# Swapping side chains on a minibinder for CheW

Our target was the chemotaxis protein CheW from Oscillatoriales: MLMLLFYVGKERYCVGAERVVEIIPMVALRKVAQAPEWVAGLFNYRGAIVPAIDLCCLLQSRPCVSALSTRMIVVNYWDEVGGSEQLFALIAERVTETLSREAMADMSMAMSLDNPPYLGEIVTDVQGMIQILRVEELGRIYRGKYLLPKGE

The starting design was this 89-residue minibinder: DKELLKAIEEILLELIENADLENERQTYLIRAQGRAILKVLKEKEDKTELQKELISKIEEFLSKFKEEDFEIEGSYQENYEYYKSLYNQ

The site on CheW was built mainly from strands and their adjoining loops. It included a largely hydrophobic stretch from V20 to P25, interrupted by the acidic E22, along with Y45, R46 and a strand running from V95 to T98. The binder met it with helices 1, 2 and 4.

All structures and outcomes here were computed, and none was confirmed by experiment. Each mutant was made from the running best and compared with it.

## 1. K84S

The K84S mutant came out far behind the starting design in the prediction. Binder K84, in helix 4, had no steady contact with CheW, yet with serine there the binder could not be placed reliably. Serine suits a helix less well than lysine does, but the contacts offered no explanation.

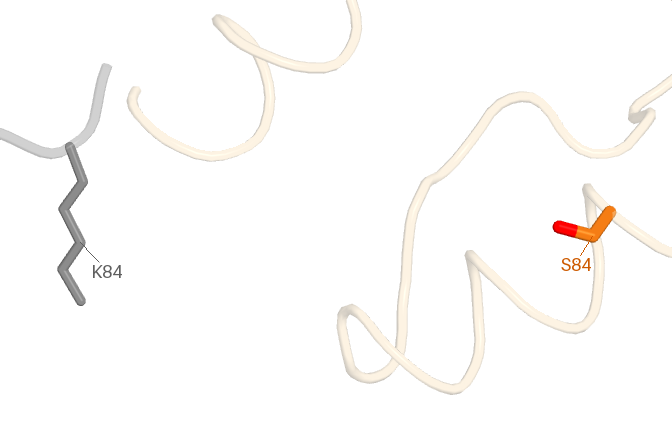
K84S laid onto the earlier pose, with the old side chain gray and the new one orange; target residues, blue in other close-ups, are too distant to appear. Each close-up shows one of several predicted models, with close polar atoms joined by dashes; the text counts only contacts that most of the models share.

## 2. N79Y

Swapping in N79Y had a large negative predicted effect. Binder N79, in helix 4, had hydrogen-bonded to target R46. The mutant adopted a different pose, in which the tyrosine bonded to the backbone of target P149 and lay against P149 and G151. In this sequence, the swap apparently tipped the binder into a poorer arrangement.

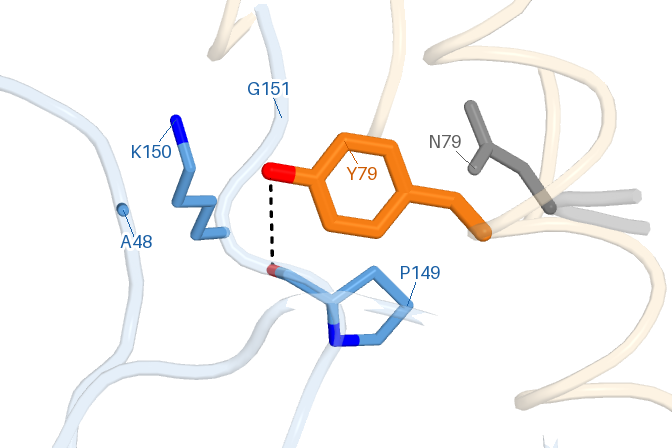
N79Y with target A48, P149, K150 and G151, the old binder laid onto the new pose.

## 3. Y82I

With Y82I, the design was predicted to bind much more weakly. Binder Y82 had done two jobs from helix 4, hydrogen-bonding to the backbone of target I23 and resting against I24 and P25. Isoleucine kept only the P25 contact, probably because it lacks both the ring's reach and the hydroxyl.

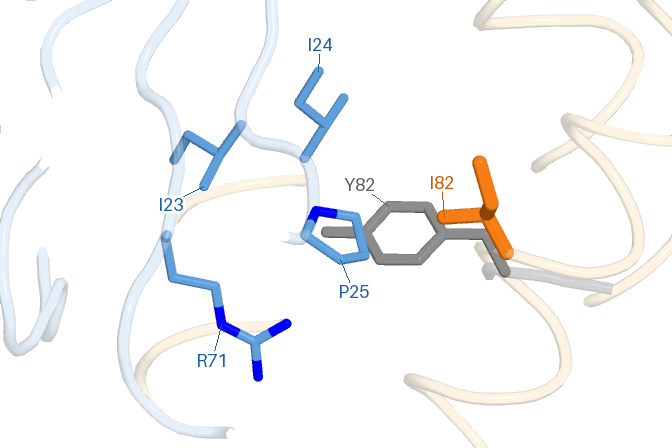
Y82I with target I23, I24, P25 and R71.

## 4. A7S and N79Q

Together, A7S and N79Q were computed to be strongly unfavorable. Binder A7, in helix 1, had sat against target E97, while binder N79 bonded to target R46. No dependable pose emerged for the mutant. Serine might have weakened the helix, or the longer glutamine might have misplaced its amide, but the effects could not be separated.

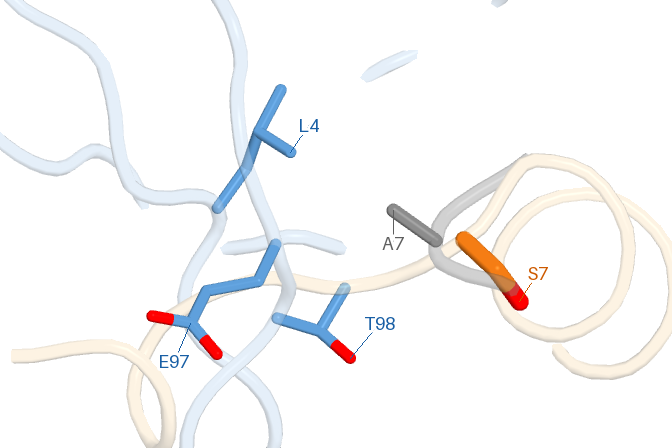
A7S laid onto the earlier pose, with target L4, E97 and T98.

## 5. E10D and Y82V

The mutant carrying E10D and Y82V was expected to be a weaker binder. In helix 1, the shorter acid preserved the hydrogen bond to target T98. Valine, like isoleucine before it, touched only target P25, which plausibly contributed to the loss. Helix 1 also changed partners: binder L4 lost target I23, and binder I11 traded target L4 for A17.

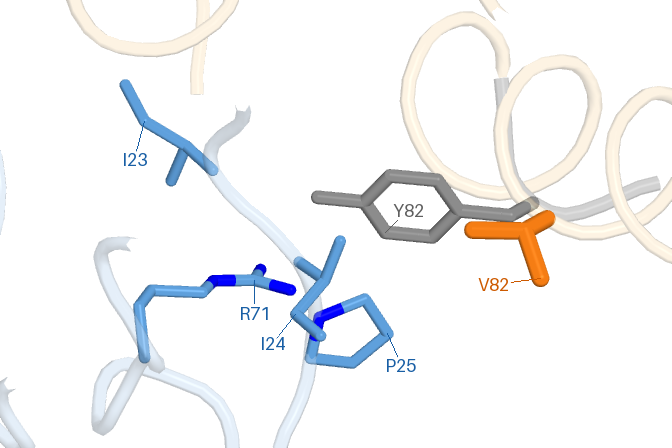
Y82V with target I23, I24, P25 and R71.

## 6. L4D

L4D put the design far behind in the prediction. Binder L4, early in helix 1, had nestled against target I23, R71 and V95, its backbone hydrogen-bonded to that of target T96. With aspartate, no convincing complex formed. Despite the nearby arginine, a short charged group was probably costly to bury there.

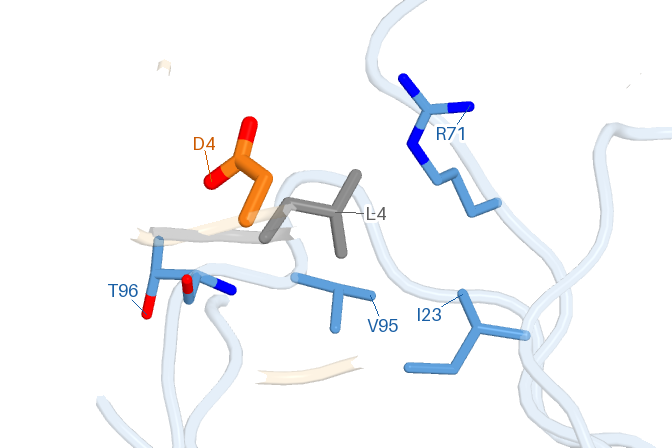
L4D laid onto the earlier pose, with target I23, R71, V95 and T96.

## 7. S75G

For S75G, the predicted effect was negative. Neither residue at this helix 4 position made steady contact with CheW. Glycine's flexibility may have loosened the helix, though the contacts could not show that.

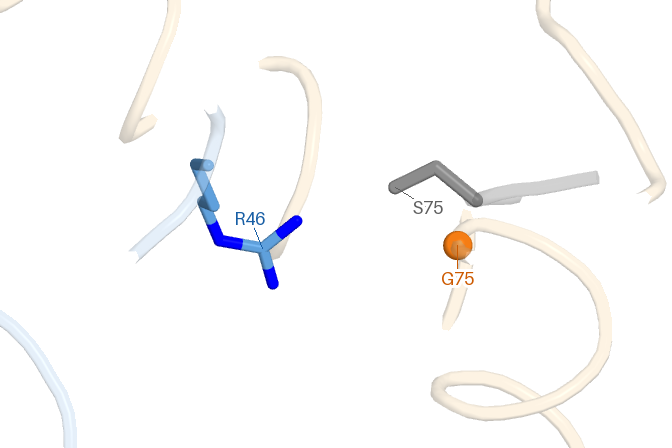
S75G with target R46.

## 8. L4E and I11W

Combining L4E with I11W gave a mutant expected to be a far weaker binder. Binder L4 had covered target I23, R71 and V95, and binder I11 had fitted against target L4, V20 and T98. The mutant's placement was uncertain. An acid at position 4 echoed L4D, although the bulky tryptophan could also have been responsible.

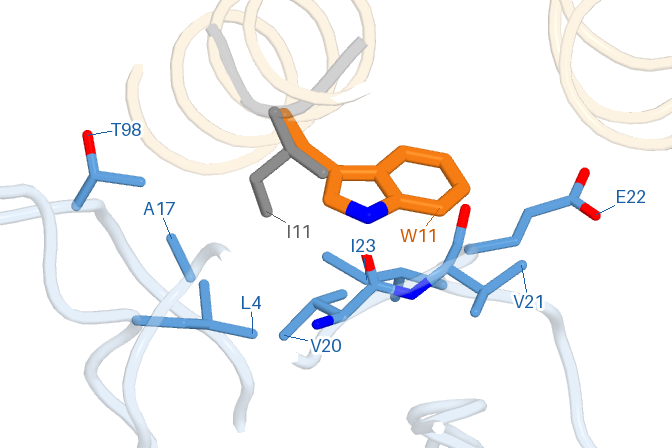
I11W laid onto the earlier pose, with target L4, A17, V20 to I23 and T98.

## 9. E14Q

The E14Q mutant came out ahead in the prediction. Binder E14, in helix 1, had only grazed target L2, whereas glutamine hydrogen-bonded to the backbone of target A17. An amide can donate a hydrogen bond and is easier to remove from water than a carboxylate, and either property may have helped. This mutant replaced the starting design as the running best.

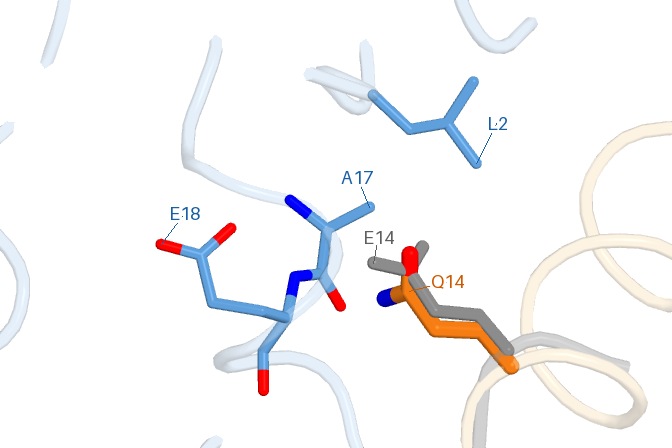
E14Q with target L2, A17 and E18.

## 10. E73D

E73D left predicted binding essentially unchanged. This binder loop position had no lasting contact with CheW as either acid. Elsewhere, binder R25 gained a hydrogen bond to the backbone of target E85, without evident benefit. The swap was not kept.

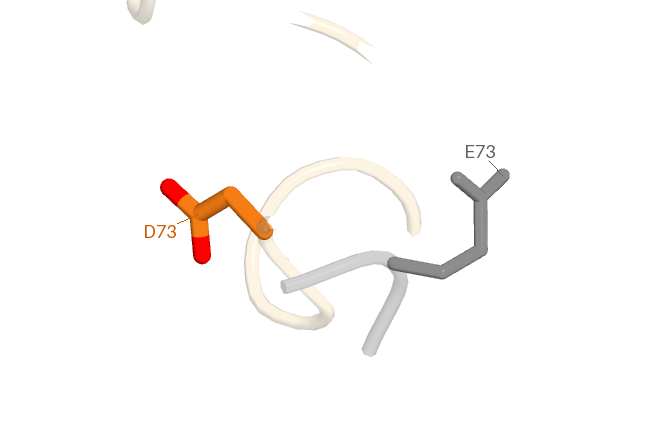
E73D, the old binder laid onto the new pose, with no target residue near enough to draw.

## 11. R35Y

With R35Y, the design was predicted to bind more tightly. Neither arginine nor tyrosine at this helix 2 position engaged CheW steadily, so the contacts left the gain unexplained. An effect on the binder's own fold was one possibility. R35Y joined E14Q in the running best.

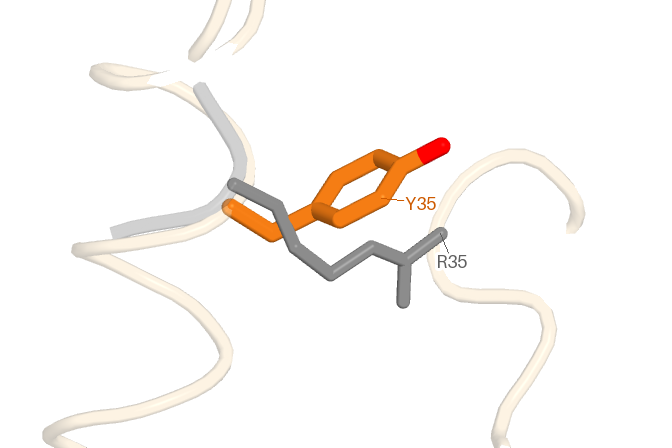
R35Y, with no target residue near enough to draw.

## 12. L15M and E73D

Pairing L15M with E73D produced a mutant about level with the running best in the prediction. Methionine in helix 1 leaned on target V21 just as leucine had, and binder D73 again found no steady partner. One hydrophobic side chain seemed able to stand in for another, but neither swap was carried forward.

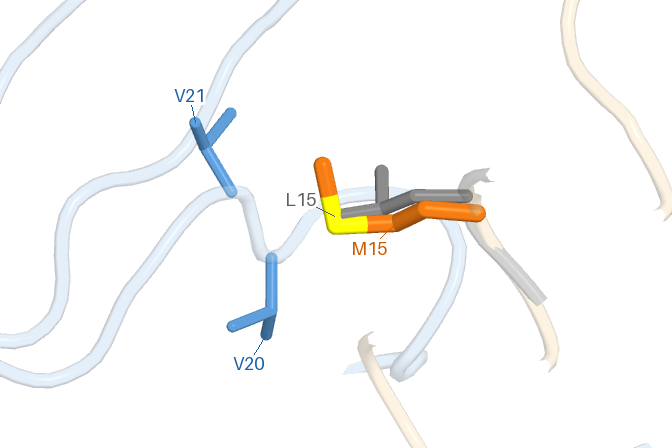
L15M with target V20 and V21.

## 13. A7K and R25E

The predicted effect of A7K with R25E was strongly negative. Binder A7 had lain against target E97, and binder R25, in helix 2, had bonded to the backbone of target E85. The mutant had no trustworthy pose. Lysine might have been too large for alanine's place, or the new glutamate might have repelled target E85.

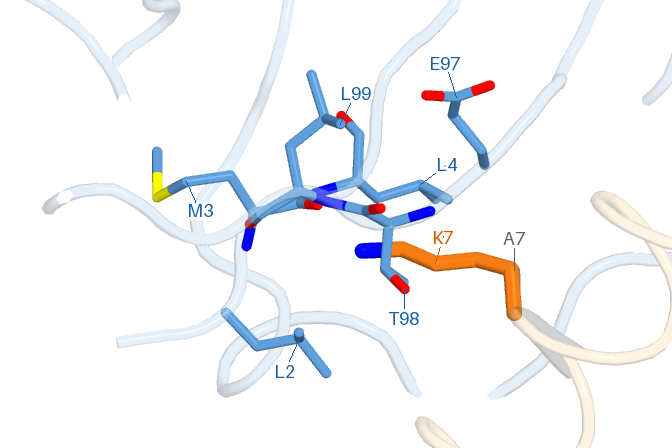
A7K laid onto the earlier pose, with target L2 to L4 and E97 to L99.

## 14. E3L and N79Y

Together, E3L and N79Y were computed to be favorable, and both entered the running best. Binder E3, in helix 1, had held a negative charge close to target E97; leucine kept the contact without that likely repulsion. Binder N79 by now only brushed target R46, while tyrosine settled against both I24 and R46, whose nonpolar surfaces can suit a ring.

Recall that N79Y alone had fallen far behind. Here it was accompanied by E3L, E14Q and R35Y, so the surrounding sequence appeared to matter, and neither new swap could take the credit alone.

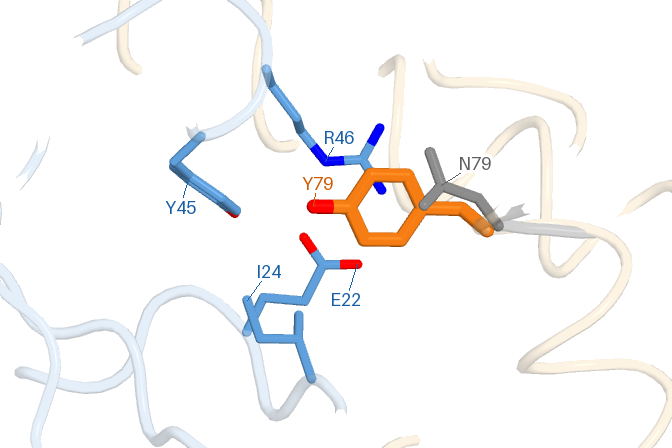
N79Y with target E22, I24, Y45 and R46.

## 15. S75Y and Y82R

The mutant carrying S75Y and Y82R was predicted to bind far more weakly. Binder Y75 lay against target R46 and bonded to its backbone. Binder R82 still touched target I24 and P25 and formed a salt bridge with E22, but it lost the I23 backbone bond and brought positive charge near R46.

Among other shifts, binder E78 gained a salt bridge to target R46, while binder L29 lost target V21 and Y45. The new polar contacts apparently could not make up for what was disrupted.

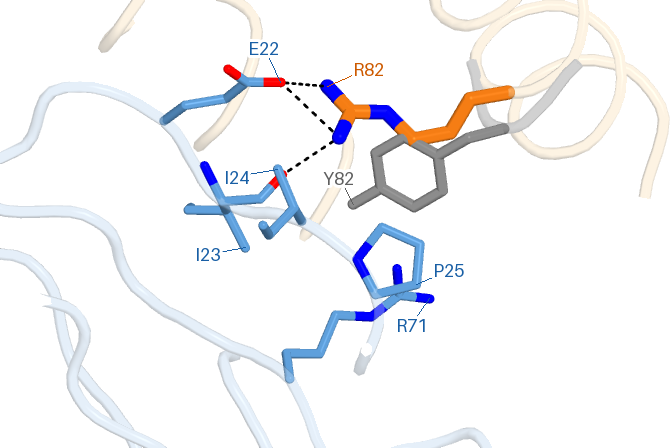
Y82R with target E22, I23, I24, P25 and R71.

## 16. L4M

L4M made no appreciable difference in the prediction. Methionine retained the contacts with target R71 and V95 and the backbone bond to T96, though it lost I23. Set beside L4D, this suggested that hydrophobic character mattered more than exact shape. The running best kept its leucine.

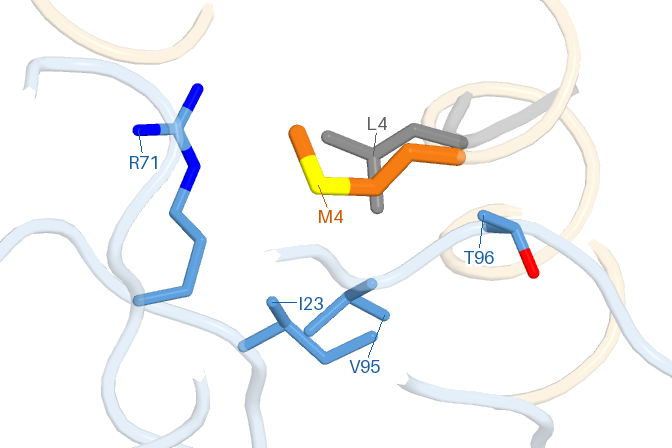
L4M with target I23, R71, V95 and T96.

## The resulting design

The overall best carried E3L, E14Q, R35Y and N79Y, and it came out far ahead of the start in the prediction, with a confidently modelled interface.

Its sequence was: DKLLLKAIEEILLQLIENADLENERQTYLIRAQGYAILKVLKEKEDKTELQKELISKIEEFLSKFKEEDFEIEGSYQEYYEYYKSLYNQ

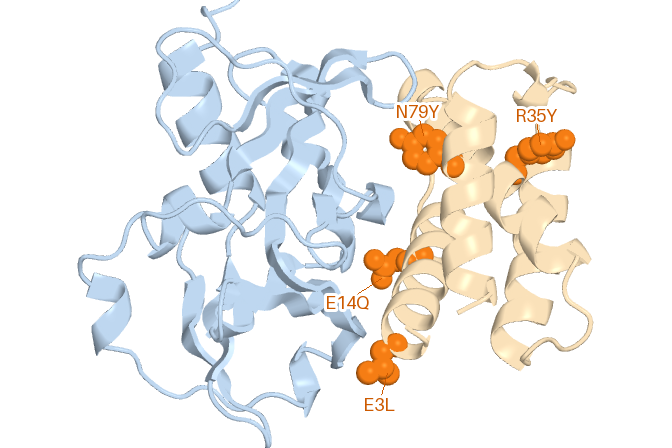
The final complex, with CheW pale blue, the binder pale orange and the side chains changed by E3L, E14Q, R35Y and N79Y as orange spheres.

## What this target wanted

Along binder helix 1, the predictions favored hydrophobic side chains: leucine or methionine at position 4 against target V95, and either at position 15 against target V21. Binder I11 and the small A7 stayed in place, though their replacements were tested only in pairs. Glutamine was preferred to glutamate at position 14, although its bond to target A17 was not among the final contacts.

In helix 2, binder L29 and A32 covered target R46, binder Q33 bonded to the backbone of target V21, and binder R25 to that of target E85. None was varied alone. Tyrosine at position 35 was favored without a steady contact.

In helix 4, the predictions favored tyrosine at 82, the only residue tried there that bonded to the backbone of target I23. Next door, binder Y83 bonded to target E22. Tyrosine at 79 was favored only in the later design, together with an uncharged leucine at 3 facing target E97.

The predictions argued against an acid at binder position 4, a short branched side chain at 82, and glycine at 75 or serine at 84, even though those last two positions had no steady target contact. They also disfavored the mutant that gained salt bridges while giving up hydrophobic packing and a hydrogen bond to CheW's backbone.